# Side-chain replacements in a minibinder for a putative 8-oxo-dGTP diphosphatase

The target is a putative 8-oxo-dGTP diphosphatase from Bacilli, possibly a single domain of the protein. Its binding site is formed mainly by loops and a helix rich in aromatic side chains.

Target sequence: MKTSGAFVICQNDEDKILLVKRRDFPLWDLPGGRVERAEKIEQAAIRECFEETGFIIKINDLSGIYFNPELNDRQYIFSGGMIGGHSIDYGEETAAVRFFSPNHLPFFMIPHRKMQIKNLLTDSTTVIHQEIHDSWLVKYIKKH

Starting binder, 79 residues: SAREALQAKFARSAIRFLRWAYRYVKDPEARRRIRQLLRLAKAQRFRDMVEVAEKMMKSPSDEVRSVGGLIYGTARQVV

Predicted starting complex, target first:
């Protein structure tokens, strides 16, 4: 079955990156999630960001598309701008919402997120197309 | 010191991740290596953690390689 995910890299006025931590995993992630049926990919990133963090964002650019052939999954990574809302601090699915300096990202993040952030910050003018390959950890995270 | 604070923060995060992983891996080697890494993290023996993680990345087990890879990539930042 083919799946797509949409995630956003948003920086605040101090260039810190908005991250979320789920209650069921000891790993930090970008705001985002699965693209629903008949949903535009950009709208999925905006909806998930609001649900997970309370922040309202706009999409600026597509940073990259990361394809996992083993899972038949595409991860769309966008850059976004903060336009409103208020942090929920935590929620039903969210254990924490926090901003991190790109030079001091959390030690434990969902696989590939640090590389995806670095790719955007290194070259924001090229849309990255890259294969990713995941192991037991990512398969477990996607199943649960 | 700032370095000691960073190292303590890493140790806490690593222990949390390793305890979570231990509950879900099935491979006996993965369980054994996670217990070894937990002891090392609690003792803040980060260079030893890097060495163990490097060996784990060569394992034929997907679970062992996955845990090893994540620990290697993070522990080497604090040695």
């Amino acid at each position: 079955m083919k799946t797509s995910g949409a995630f956003v890299i948003c920086q605040n006025d101090e260039d810190k990156i908005l991250l979320v931590k789920r209650r069921d995993f000891p790993l930090w992630d970008l705001p985002g999630g699965r693209v629903e049926r008949a949903e535009k990919i950009e709208q999925a990133a905006i909806r998930e960001c609001f649900e997970e963090t309370g922040f309202i964002i706009k999409i600026n650019d597509l940073s990259g598309i990361y394809f996992n052939p083993e899972l038949n999954d595409r991860q769309y990574i966008f850059s976004g701008g903060m336009i409103g809302g208020h942090s929920i601090d935590y929620g039903e699915e969210t254990a924490a919402v926090r901003f991190f300096s790109p030079n001091h990202l959390p030690f434990f993040m969902i696989p590939h997120r640090k590389m995806q952030i670095k790719n955007l910050l290194t070259d924001s003018t090229t849309v990255i197309h890259q294969e990713i390959h995941d192991s037991w950890l990512v398969k477990y995270i996607k199943k649960h | 010191s700032a370095r000691e604070a960073l190292q303590a923060k890493f140790a806490r995060s690593a222990i949390r991740f390793l305890r979570w992983a231990y509950r879900y891996v099935k491979d006996p080697e993965a369980r054994r290596r996670i217990r070894q890494l937990l002891r090392l993290a609690k003792a803040q023996r980060f260079r030893d953690m890097v060495e163990v993680a490097e060996k784990m990345m060569k394992s034929p087990s997907d679970e062992v390689r996955s845990v090893g890879g994540l620990i290697y990539g993070t522990a080497r930042q604090v040695v």

The binder's first and fourth helices face three stretches of the target: K21 to L27, the loop pair F107 and F108, and S135 to Y140. All structures and binding outcomes here are computed predictions, not measurements. Each variant is made from, and compared with, the best design so far, called the template. Replacements always refer to the binder.

## 1. F10D and A21R

In helix 1, F10 rests against target F107 and F108, while A21 grazes target W136. Is F10D with A21R bad news for binding?

Prediction: Yes, predicted binding is far worse. The variant cannot be placed reliably on the target. Putting charges beside aromatic rings is a plausible cause, but the two effects cannot be separated here.

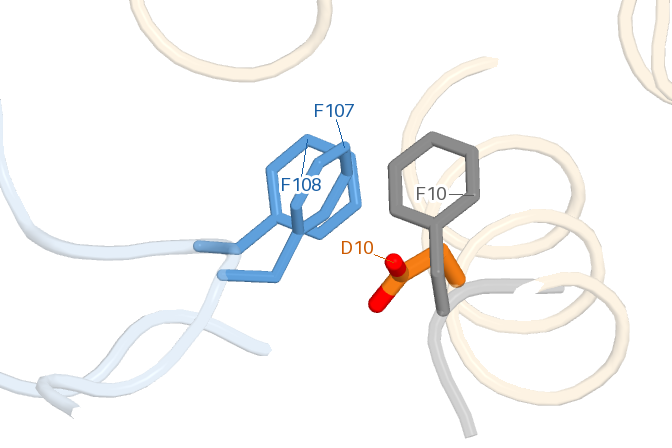
F10D beside target F107 and F108, with the old side chain gray, the new one orange and target residues blue. Here and below, any dashes link polar atoms that lie close in one sampled model; the description keeps to bonds found in a majority of the models.

## 2. F10D and W20E

F10 meets target F107 and F108. W20, also in helix 1, hydrogen-bonds to the target's D24 backbone and touches its F25, P26, W136, L137 and Y140. Does F10D with W20E raise binding?

Prediction: It doesn't; modelled binding falls sharply, and no dependable bound arrangement emerges. Two carboxylates probably cannot stand in for two large rings on this nonpolar surface.

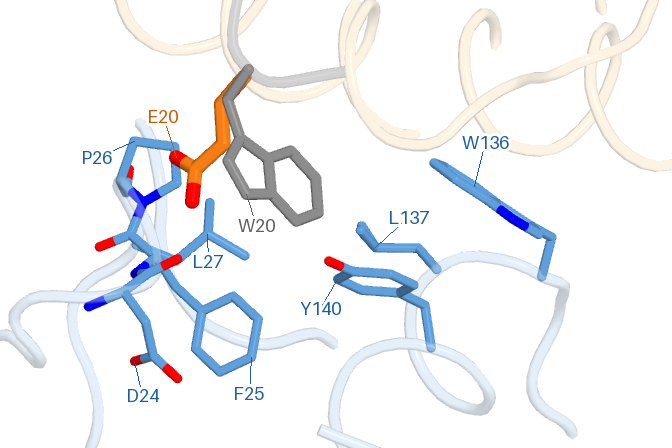
W20E, with the variant laid onto the template's pose, among target D24, F25, P26, L27, W136, L137 and Y140.

## 3. A14K and V25F

A14 in helix 1 touches target F108, and V25 in the following loop touches target W136. What is the net effect of A14K with V25F?

Prediction: A large net loss in expected binding. The binder's placement becomes uncertain, so new contacts cannot be assigned. Both replacements add bulk, and either might crowd the target ring it faces.

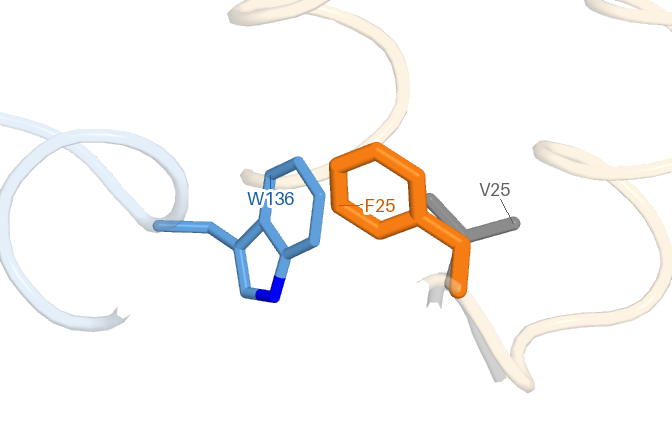
V25F near target W136, with the variant laid onto the template's pose.

## 4. F10L

The binder's F10 ring contacts both F107 and F108 of the target. Is it true that F10L leaves binding unaffected?

Prediction: No, computed binding drops steeply. Leucine reaches only F107, while binder R16 loses target P26 and binder V78 loses target F107. Being hydrophobic seems insufficient here, and the ring's length and flat face probably matter.

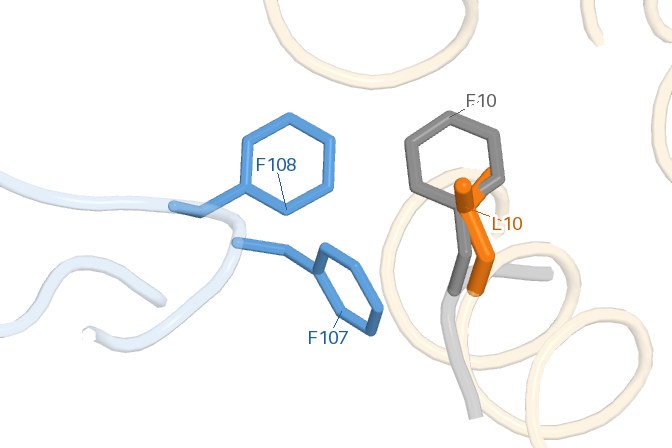
F10L next to target F107 and F108.

## 5. T74N

T74 in helix 4 lies against target F107 and F108. Is T74N bad news for binding?

Prediction: No, it is good news for predicted binding, and T74N enters the template. Asparagine keeps both contacts and hydrogen-bonds to the F108 backbone. Binder K9 now meets target F107, and binder S66 trades its bond to target S135 for contact with target W136. The new backbone bond may help in this setting, though the other shifts make its share uncertain.

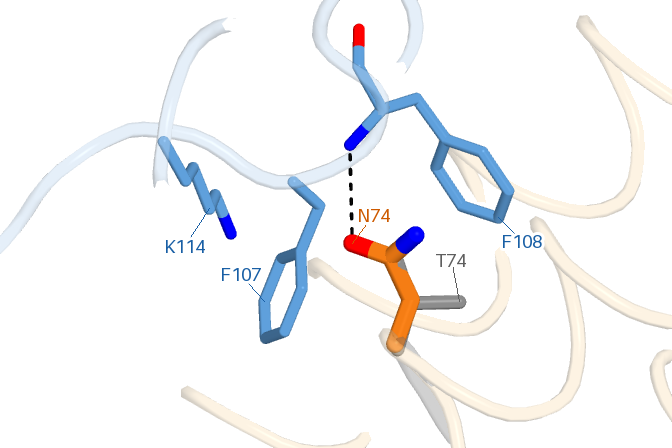
T74N with target F107, F108 and K114.

## 6. E63G

E63 in helix 4 leans on target W136. Does E63G raise binding?

Prediction: It doesn't; it lowers modelled binding. Glycine hardly reaches the tryptophan. Glutamate's methylene groups probably provide useful cover for the ring, and glycine's flexibility may also loosen the helix.

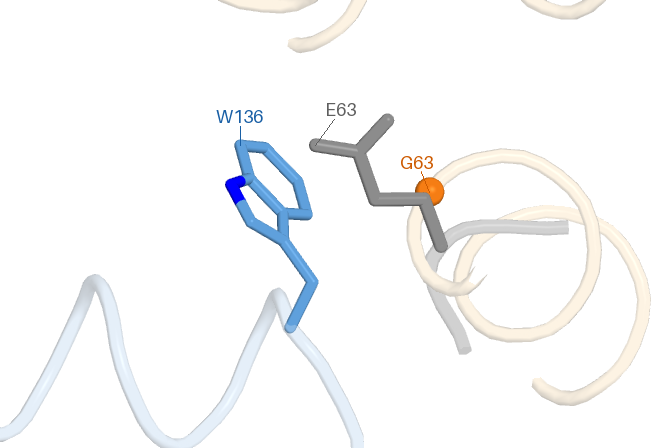
E63G beside target W136.

## 7. F17Y

F17 in helix 1 sits among target P26, L27 and F108. What is the net effect of F17Y?

Prediction: A net loss in computed binding. Tyrosine keeps the same partners, and binder D62 slips away from target S135, so the contacts explain little. Burying a hydroxyl among nonpolar groups may cost it favorable bonds to water.

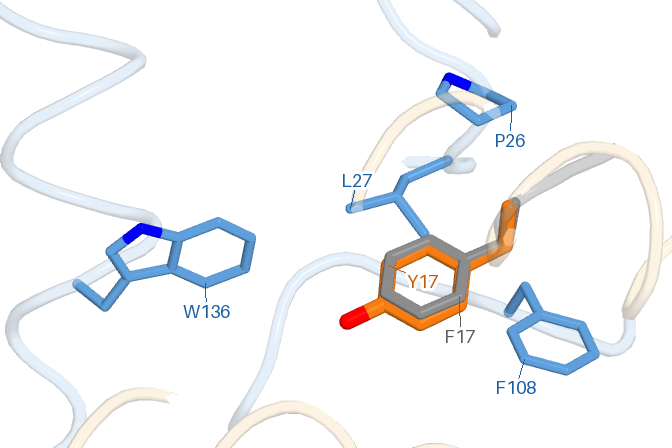
F17Y among target P26, L27, F108 and W136.

## 8. R16E and Y24I

In helix 1, R16 touches target P26 and holds its positive charge near target K21, while Y24 contacts target W136 and Y140. Is it true that R16E with Y24I leaves binding unaffected?

Prediction: No, binding is predicted to rise, and both replacements join the template. E16 keeps P26 and forms a salt bridge with K21. I24 retains both aromatic partners. Binder F17 gains target L137, and binder W20 exchanges target W136 for I141. Turning repulsion into attraction is a plausible explanation, but neither replacement is tested alone.

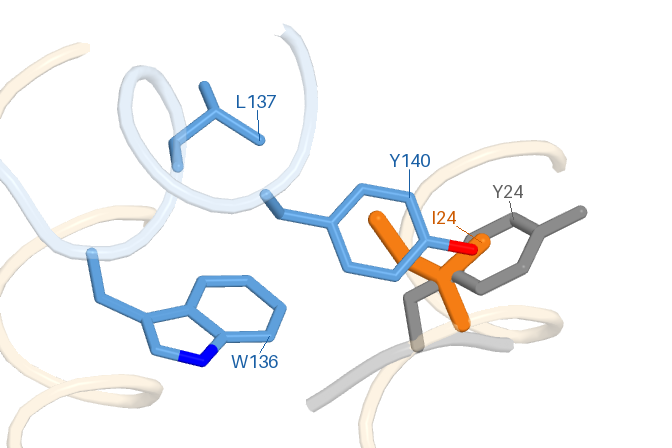
Y24I with target W136, L137 and Y140.

## 9. W20K and I24H

Binder W20 bonds to the target's D24 backbone and spans its F25, P26, L137, Y140 and I141. Binder I24 meets target W136 and Y140. Is W20K with I24H bad news for binding?

Prediction: Yes, expected binding weakens. K20 keeps only F25 and P26. H24 holds the old partners, adds target F25 and hydrogen-bonds to Y140, while binder D62 gains a salt bridge with target K139. Losing the broad tryptophan ring may outweigh these gains, although histidine could share the blame.

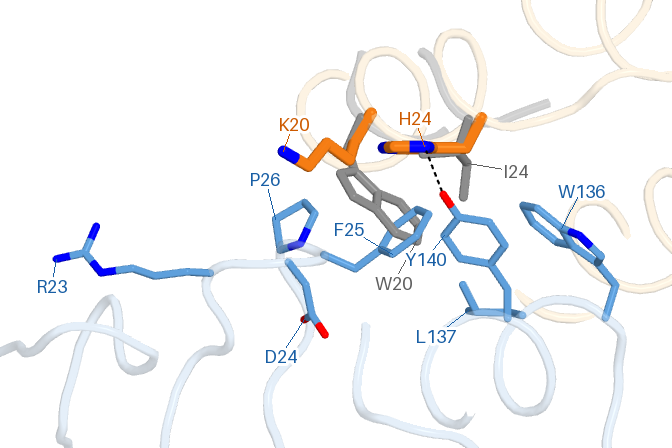
W20K and I24H among target R23, D24, F25, P26, W136, L137 and Y140.

## 10. V25Y and D62Y

The binder's loop residue V25 and helix 4 residue D62 both touch target W136. Does V25Y with D62Y raise binding?

Prediction: It doesn't; modelled binding is about flat, and the template stays. Both tyrosines contact W136. Y62 also touches target S135 and K139, hydrogen-bonding to K139 and the target's D134 backbone. Losses elsewhere may offset this: binder W20 leaves target Y140 and I141, and binder S66 loses its bond to S135.

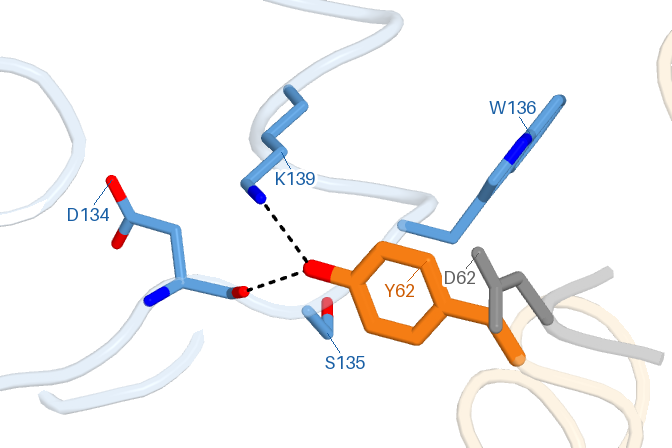
D62Y with target D134, S135, W136 and K139.

## 11. V25E

Binder V25 presents a small nonpolar surface to target W136. What is the net effect of V25E?

Prediction: A net loss in predicted binding. Glutamate makes only glancing contact with W136, binder W20 loses target I141, and binder N74 no longer rests against target F108. New polar bonds to target K114, W136 and K139 do not make up the difference. Position 25 probably needs an uncharged surface against the ring.

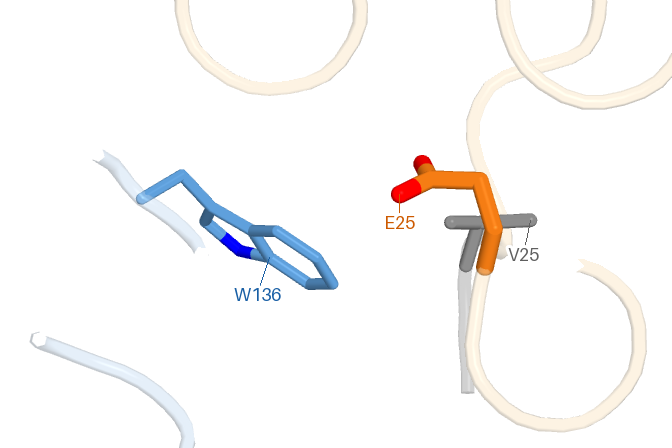
V25E next to target W136.

## 12. A14I

The methyl group of binder A14 faces target F108. Is it true that A14I leaves binding unaffected?

Prediction: No, computed binding drops greatly. Isoleucine still touches F108, so the contacts do not explain the result. The space may fit only a small side chain, which would also agree with the variant containing A14K.

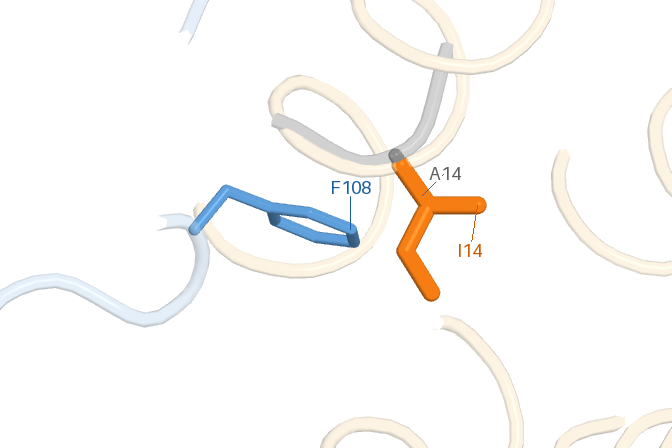
A14I beside target F108.

## 13. F10D

Binder F10 still bridges target F107 and F108. Is F10D on its own bad news for binding?

Prediction: Yes, predicted binding is far weaker. Aspartate touches only F107. Binder L6 and S13 lose target F107 and F108 respectively, and binder W20 loses its bond to target D24, although binder F46 gains F107. Together with F10L, this suggests that the ring helps seat helix 1.

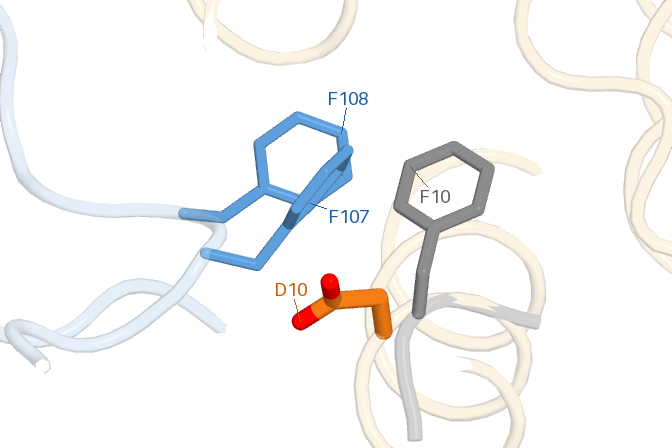
F10D with target F107 and F108.

## 14. E16P

E16, within helix 1, pairs with target K21 and touches target P26. Does E16P raise binding?

Prediction: It doesn't; expected binding falls a long way. The salt bridge disappears and proline scarcely meets P26. Contacts from binder L6 to target F107 and from the N74 side chain against target F108 are also lost. Proline lacks a backbone amide hydrogen, so it probably distorts the helix as well as removing the charge.

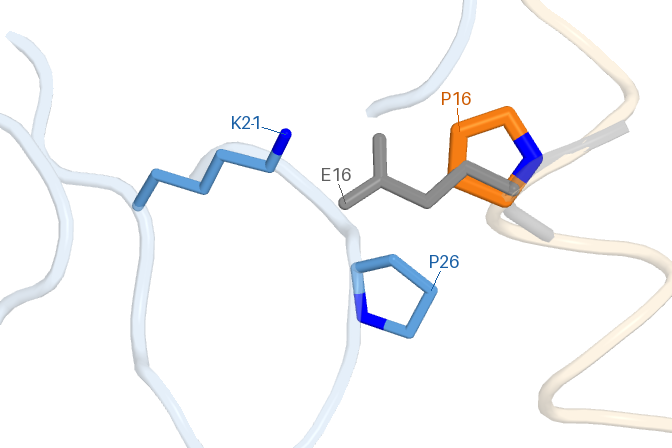
E16P near target K21 and P26.

## 15. N74T

Binder N74 touches target F107 and F108 and bonds to the F108 backbone. What is the net effect of N74T, which restores the starting residue?

Prediction: Essentially no net effect on modelled binding, so N74 stays. Threonine keeps both contacts without the hydrogen bond. Asparagine's earlier advantage may therefore depend on context, since the template now also carries E16 and I24.

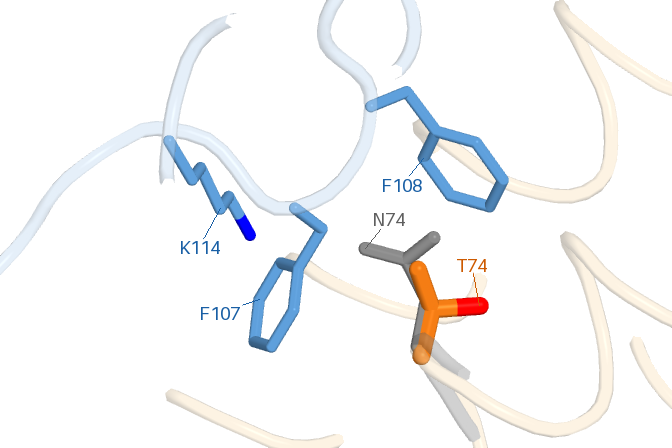
N74T with target F107, F108 and K114.

## 16. L70M

L70 in helix 4 contacts target F108. Is it true that L70M leaves binding unaffected?

Prediction: No, computed binding rises, and L70M enters the template. Methionine keeps F108 and also reaches target P111 and L137. Its longer, flexible chain probably fills nonpolar space that branched leucine cannot.

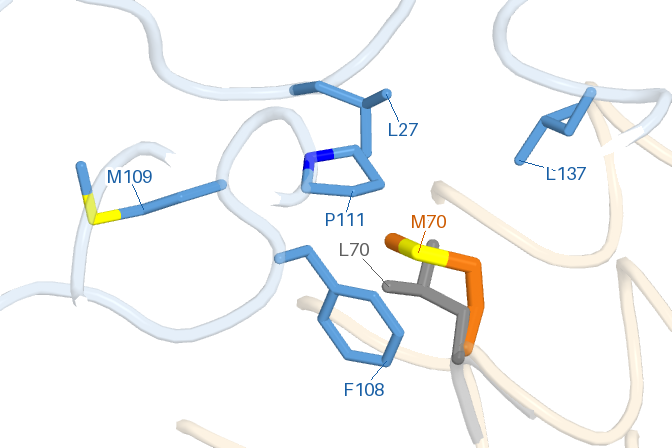
L70M among target L27, F108, M109, P111 and L137.

## 17. K9E

K9 in helix 1 lies alongside target F107. Is K9E bad news for binding?

Prediction: No, it is neither good nor bad for predicted binding, and K9 stays. Glutamate also touches F107. The contact probably uses the methylene groups that both side chains have, leaving the sign of the charge unimportant.

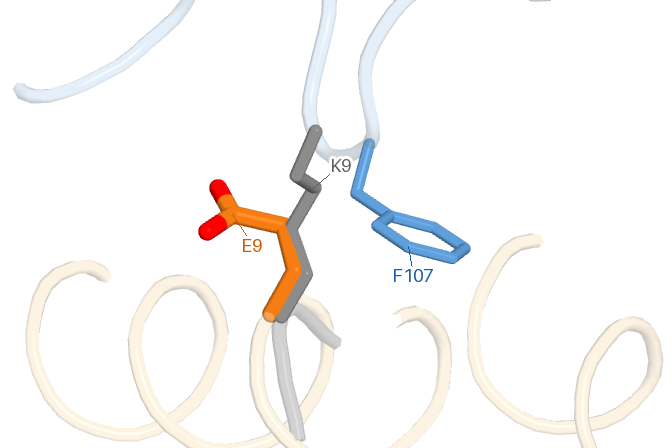
K9E beside target F107.

## The best design and what the target wants

The best design carries R16E, Y24I, L70M and T74N. It is predicted to bind far better than the start, with a confidently modelled interface.

Final sequence: SAREALQAKFARSAIEFLRWAYRIVKDPEARRRIRQLLRLAKAQRFRDMVEVAEKMMKSPSDEVRSVGGMIYGNARQVV

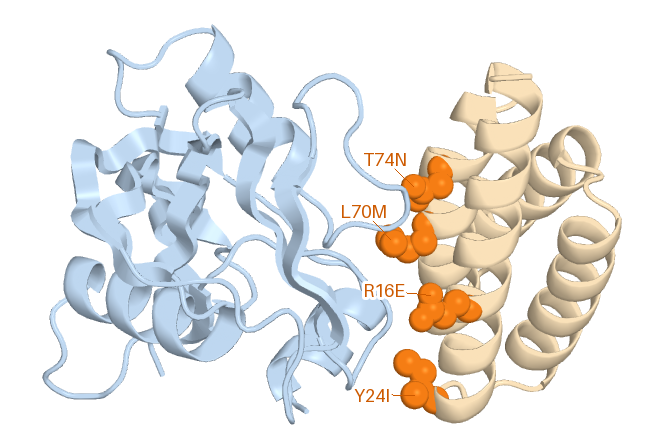
The whole final complex, with the target pale blue, the binder pale orange and side chains that differ from the start as orange spheres.

The predictions favor an aromatic face on binder helix 1: F10 against target F107 and F108, F17 among target L27, F108 and L137, and W20 between the target's P26 loop and Y140 helix. The case for W20 rests on its contacts and on paired replacements. A small alanine suits position 14. Glutamate at 16, facing target K21, is favored in combination with isoleucine at 24.

On helix 4, the predictions favor methionine at 70 and accept asparagine or threonine at 74 once E16 and I24 are present. Binder V25 and E63 appear to give useful cover to target W136, while position 9 tolerates either charge.

They argue against leucine or aspartate at binder position 10, bulk at 14, proline at 16, a hydroxyl on the ring at 17, glutamate at 25, glycine at 63 and, less certainly, charge at 20. Extra hydrogen bonds do not reliably improve predicted binding when nonpolar contacts are given up along the way.